User: The target is an Imm63 family immunity protein: MNDRIGEIQRDVISLGAMINLPQDFLVIKTKPSSDGVPFLTCQDNFFVYSSIERDYEIFKKITSSEDDVLYWVLSRAVSKMVLDLNYSEFGNSEKSEEEMFARKVDLMKRLNPAWGPRAAHEYRSGMGY

The starting minibinder is: GLTPAQAIERDQLETSHLRNTVLIAALKKQLAQGKDPERTRGLIRDAERKRAQARDRLEELAQ

Folding the sequences together gives this model.
Amino acid sequence: MNDRIGEIQRDVISLGAMINLPQDFLVIKTKPSSDGVPFLTCQDNFFVYSSIERDYEIFKKITSSEDDVLYWVLSRAVSKMVLDLNYSEFGNSEKSEEEMFARKVDLMKRLNPAWGPRAAHEYRSGMGY
Amino acid sequence: GLTPAQAIERDQLETSHLRNTVLIAALKKQLAQGKDPERTRGLIRDAERKRAQARDRLEELAQ
Repeated sequence: MNDRIGEIQRDVISLGAMINLPQDFLVIKTKPSSDGVPFLTCQDNFFVYSSIERDYEIFKKITSSEDDVLYWVLSRAVSKMVLDLNYSEFGNSEKSEEEMFARKVDLMKRLNPAWGPRAAHEYRSGMGY
Repeated sequence: GLTPAQAIERDQLETSHLRNTVLIAALKKQLAQGKDPERTRGLIRDAERKRAQARDRLEELAQ
């Protein structure tokens, strides 16, 4: 079971290298930290991707799909990269949220063509970054 | 459980909480680098407020 998370971690690193994501964005947390940063566990045949803030469970996503886990971990890493770039630029424009979304969809598509439309669909249904 | 409308709202609130968690981390990095500290602190406070509001609403929906 723990080997499955190790395989996910290696795949995340390989994918992140394709778009030069910083290595520290790619490290998968496997224990809760009470600040809302998501962590990944493996229970039986399922992955559980969770966020906890001060002993309250913000979300808990359960899947048997390695693609779902890779998507969630890389979606967060890409969001962090897009946000870091936006706030390091002179970026007070009213278009920065739409531009950040477009950048995120493009980067997700470069990692996996199916992830671009998935990210776009989630944004339009109100799931956002 | 939740109605369909409440399930959509929950998903939106979970997303908002995560987005603001990521944003706070990015802004704290900018603050540590000394870039425009008063503006950056204001953005952090705003993101923290939005994150807390999302959690408060999530707790209400869970009751």

Where does it sit?

Reply: Its first helix lies across target Phe59, Lys80, Leu83 and Tyr87, while its second meets the strand residues Glu53, Tyr56 and Ile58. Every structure and outcome here is predicted, and none is measured.

User: Is E14Q bad news for binding?

Reply: Yes, predicted binding suffers. Binder Glu14 rests on target Phe59, whereas Gln14, in a different pose, meets target Lys80 and Leu83 and hydrogen-bonds to Asp84. Removing the charge may favor this other placement.

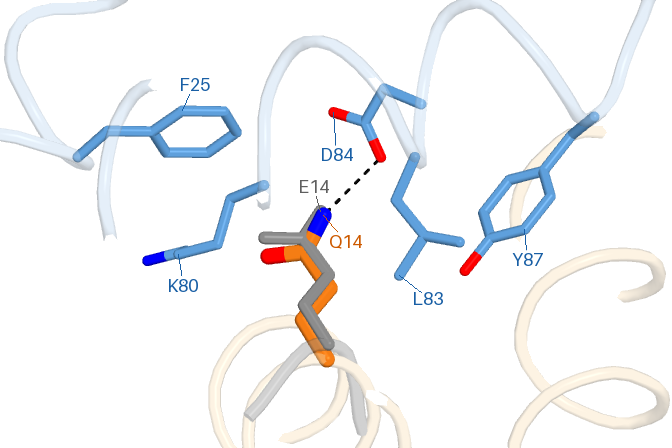
E14Q near target Lys80, Leu83 and Asp84, with the old binder overlaid on the new pose (old side chain gray, new orange, target blue). Each close-up shows one of several predicted models, with close polar atoms joined by dashes; the text follows the consensus of the predictions, so the two can differ.

User: What happens to binding with T15D?

Reply: It is predicted to fall sharply. Binder Thr15 grazes target Met127, Gly128 and Tyr129; with Asp15, no reliable pose emerges. A charge may be hard to accommodate against that loop.

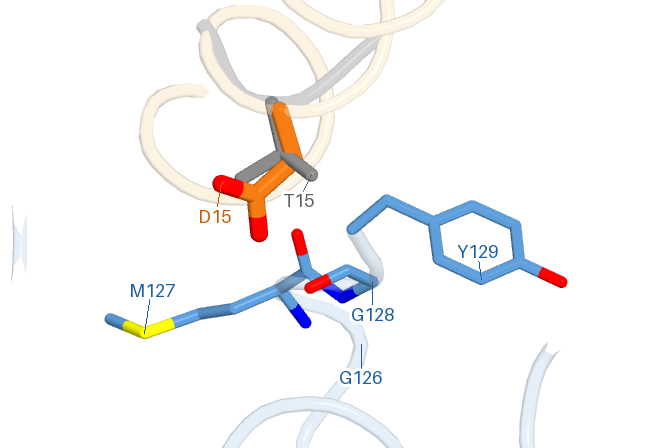
T15D overlaid on the earlier pose, beside target Met127, Gly128 and Tyr129.

User: Does H17R improve on the working design?

Reply: No, computed binding declines steeply. Binder His17 hydrogen-bonds to target Glu53 and lies against Ile58. Arginine could pair with glutamate in principle, yet its placement is uncertain, suggesting that the compact ring fits better.

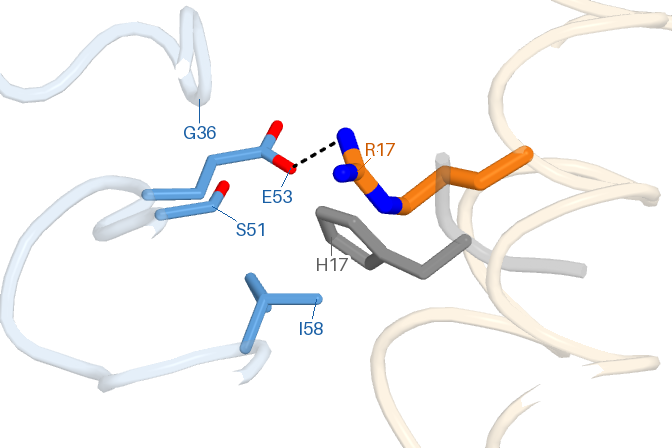
H17R with target Glu53 and Ile58.

User: Is T15D with R51Q bad news?

Reply: Yes, predicted binding suffers badly, with no dependable pose. Besides altering binder Thr15, this removes Arg51, which salt-bridges to target Glu53 and hydrogen-bonds to the target's Asp35 backbone. T15D alone already does great harm, so R51Q's share is unknown.

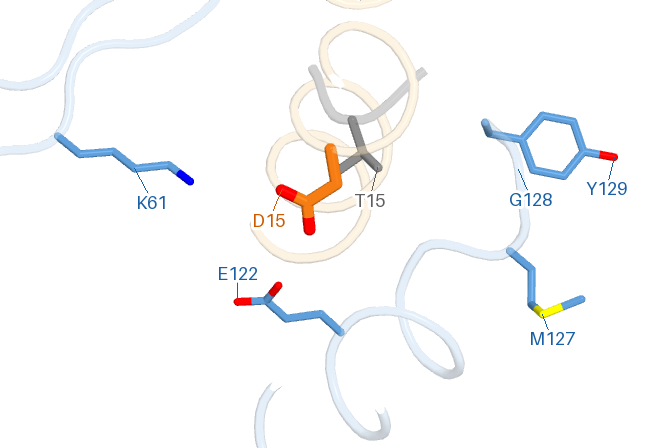
T15D with target Met127, Gly128 and Tyr129.

User: What happens with K35F and E59K?

Reply: Predicted binding goes up, and both swaps enter the working design. The pose shifts. Binder Lys35 hydrogen-bonds to the backbone of target Ser88, while Phe35 has no steady partner. Binder Lys59 keeps Glu59's contact with target Tyr56 and adds a hydrogen bond to it. That may help, but neither swap is tested alone.

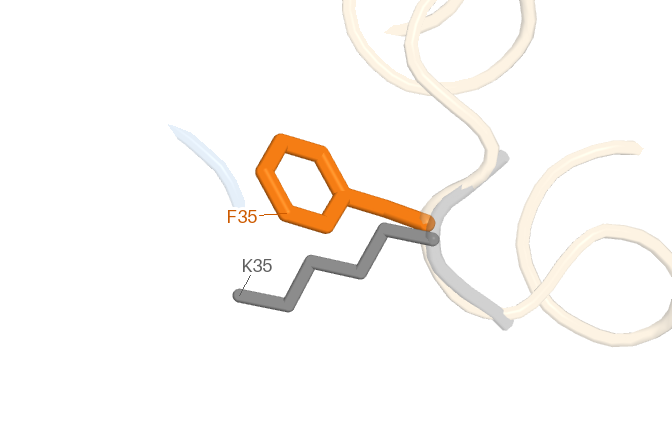
K35F with the old binder overlaid on the new pose and no target residue near enough to draw.

User: Does R51Y bind better than this working design?

Reply: No, modelled binding declines greatly. Binder Arg51 now only brushes target Glu53. Tyr51 presses against it and forms a hydrogen bond, while binder Arg55 loses its packing there and binder Glu14 gains a salt bridge to target Lys61. These contacts do not readily explain the drop.

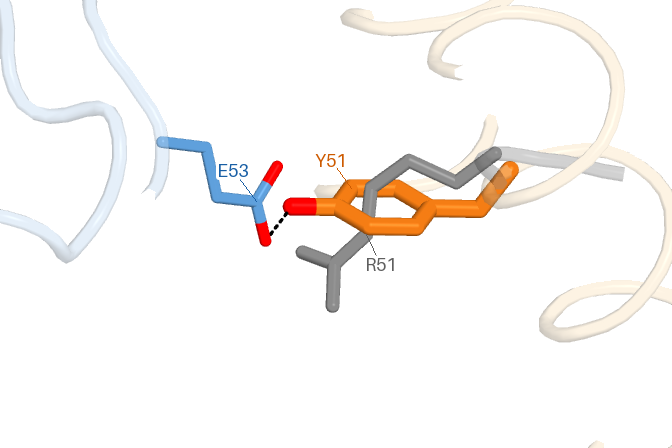
R51Y beside target Glu53.

User: Is L18Y with R51Q bad news?

Reply: Yes, expected binding suffers heavily, and the pose is unresolved. Binder Leu18 nestles against target Arg76 and Lys80, where a bulkier tyrosine may not fit. Binder Arg51, near target Glu53, changes too, so the cause stays open.

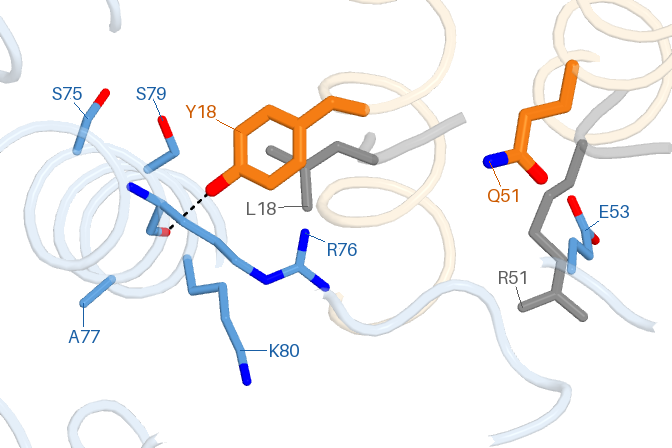
L18Y and R51Q with target Glu53, Arg76 and Lys80.

User: What happens with D11H and Q12H?

Reply: Predicted binding stays put, so neither is kept. Binder Asp11 skims target Ser125 and Gly126, and His11 settles against Gly126. Meanwhile, binder His12 loses Gln12's packing and backbone hydrogen bond with that glycine. Gain and loss may cancel.

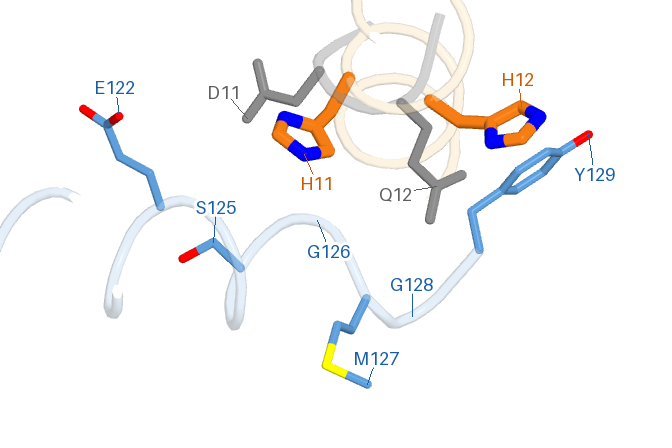
D11H and Q12H near target Ser125 and Gly126.

User: Does L18E with R39K improve binding?

Reply: No, computed binding declines. Binder Glu18 trades leucine's packing against target Arg76 and Lys80 for a salt bridge to Arg76. Binder Lys39 reaches target Asn92, where Arg39 has no stable contact. The pose shifts and other contacts rearrange, including the loss of binder Arg19's with target Leu83. The new bridge may not repay the lost nonpolar packing.

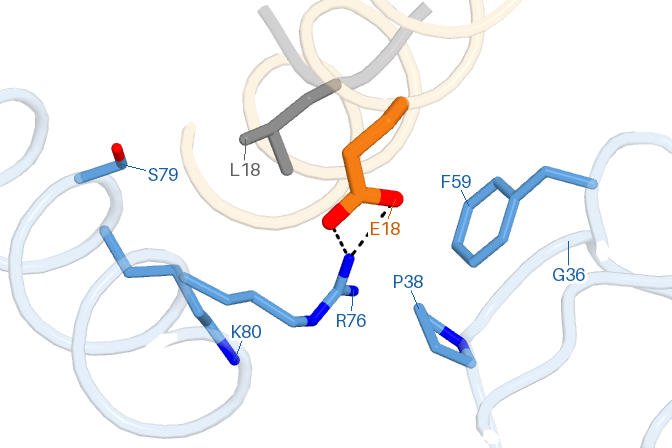
L18E with target Pro38, Arg76 and Lys80.

User: Is V22D bad news?

Reply: No, good news: predicted binding rises greatly, and the swap joins the working design. Binder Val22 touches target Lys80, Leu83 and Asp84. Asp22 still meets Lys80, but also salt-bridges to target Arg76 and hydrogen-bonds to Tyr129, so a short acid seems to suit this basic patch. As the pose shifts, binder Ile8, Asp11 and Thr15 engage target Met127, although binder Arg19 and Leu58 lose some packing.

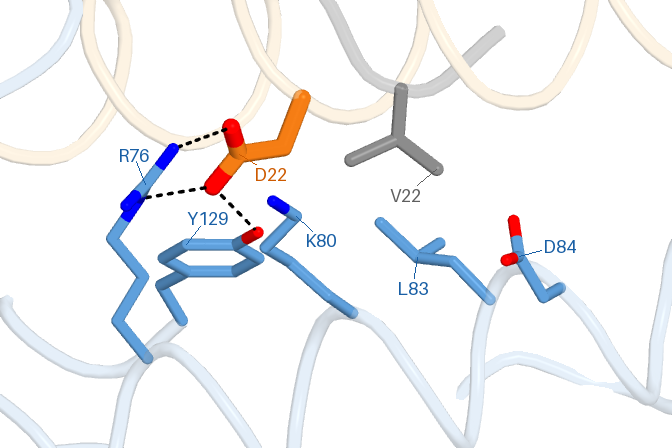
V22D among target Arg76, Lys80 and Tyr129.

User: What happens with R19F?

Reply: Binding is expected to hold level, and the swap is not kept. Binder Arg19 salt-bridges to target Glu97 and leans on Tyr129. Phe19 keeps the latter contact and adds target Leu83, so nonpolar packing may offset the lost charge pair.

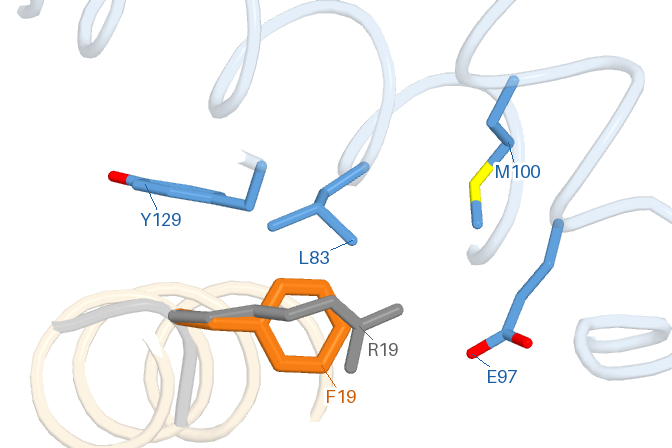
R19F with target Leu83, Glu97 and Tyr129.

User: Does I8W with R39H beat the working design?

Reply: No, predicted binding is on a par. Binder Trp8 exchanges Ile8's contact with target Met127 for a hydrogen bond to the target's Ser125 backbone. Binder His39 loses Arg39's hold on target Asn92. Elsewhere, binder Gln12 gains a hydrogen bond to target Gly126, perhaps helping to balance the losses.

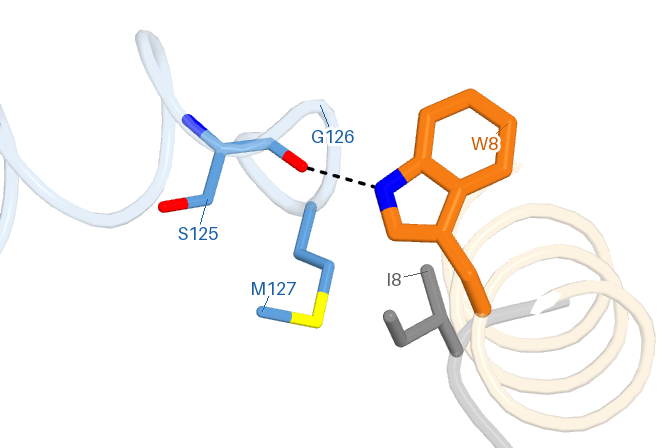
I8W beside target Ser125, Gly126 and Met127.

User: Is H17W with D22Q bad news?

Reply: Yes, modelled binding suffers severely. In a shifted pose, binder Trp17 lies on target Leu83, giving up His17's contacts with target Glu53 and Ile58. Neutral binder Gln22 loses the bridge to target Arg76 and scarcely reaches Tyr129. The grip on target Met127 also goes. Either swap could be responsible.

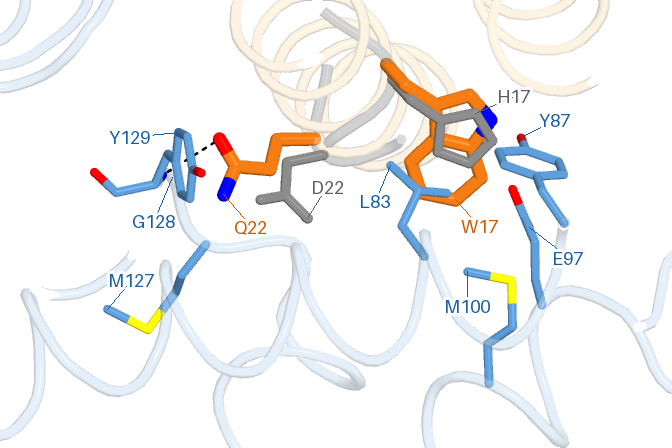
D22Q and H17W near target Leu83 and Tyr129, with the old binder overlaid on the new pose.

User: What happens with D22E and R39E?

Reply: Predicted binding goes far down. Binder Glu22 keeps the bridge to target Arg76 but loses Tyr129, binder Glu39 lets go of target Asn92, and contacts with target Met127 are lost. The longer acid at 22 may misalign the helix, though this trial cannot separate that from the charge reversal at 39.

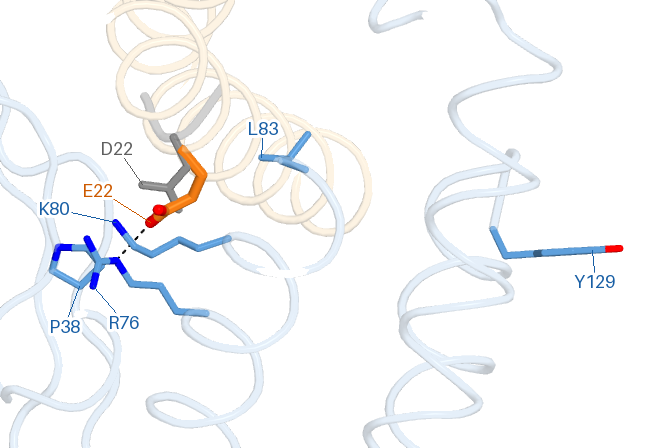
D22E with target Arg76, Lys80 and Tyr129.

User: Does R19F with Q33R improve binding?

Reply: No, computed binding is about equal. Binder Phe19 again trades target Glu97 for Leu83. Binder Gln33 and its replacement Arg33 both merely skirt the target around Ser88. A new salt bridge from binder Arg39 to target Glu94 brings no evident net gain.

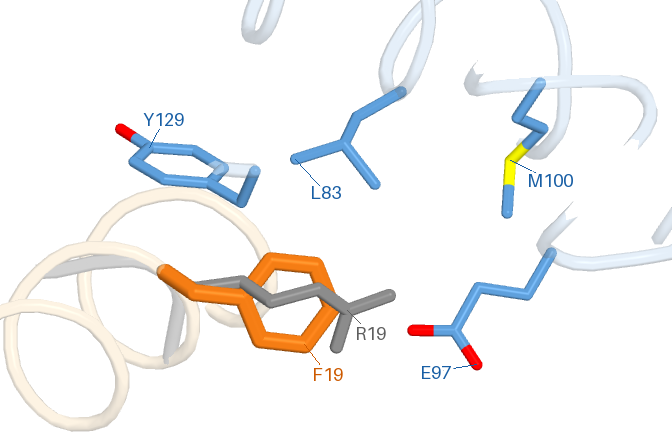
R19F near target Leu83, Glu97 and Met100.

User: Is D36N bad news?

Reply: No, the prediction is neutral, and the working design stands. Binder Asp36 only grazes target Asn92, and Asn36 makes no lasting contact, so this loop charge appears to matter little.

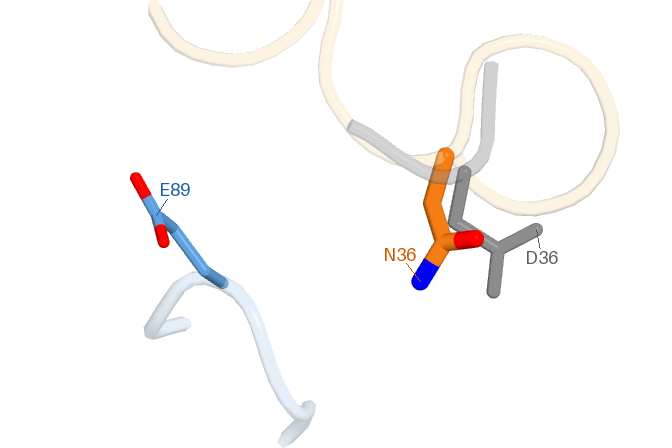
D36N near target Glu89, with the old binder overlaid on the new pose.

User: Which design comes out best?

Reply: The one carrying V22D, K35F and E59K, which has a confidently modelled interface and far better predicted binding than the start: GLTPAQAIERDQLETSHLRNTDLIAALKKQLAQGFDPERTRGLIRDAERKRAQARDRLKELAQ

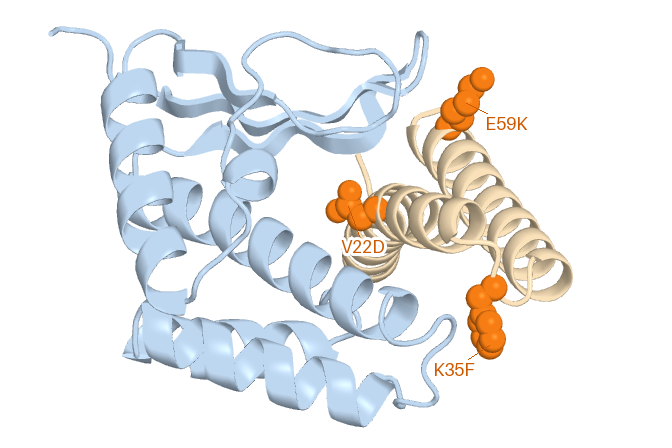
The final complex, with the target pale blue, the binder pale orange and the side chains changed from the start as orange spheres.

User: What does this target want from a binder?

Reply: The predictions favor a short acid at binder position 22, reaching both target Arg76 and Tyr129. Nearby, they favor binder Thr15 against the target's Met127 loop, histidine at 17 beside target Glu53, and probably leucine at 18. Binder Glu14 and Arg51 are worth keeping, while Leu23 and Leu27, never varied, provide nonpolar cover for target Tyr87. Binder Phe35 and Lys59 are supported only as a pair.

Binder position 19 accepts arginine or phenylalanine, and 8, 11, 12, 33 and 36 tolerate the swaps tried. The predictions argue against E14Q, T15D, H17R and R51Y and, from paired swaps only, against replacing Leu18 or lengthening or neutralizing Asp22. An extra hydrogen bond or salt bridge does not guarantee a predicted gain, so judge each by what happens to the rest of the interface.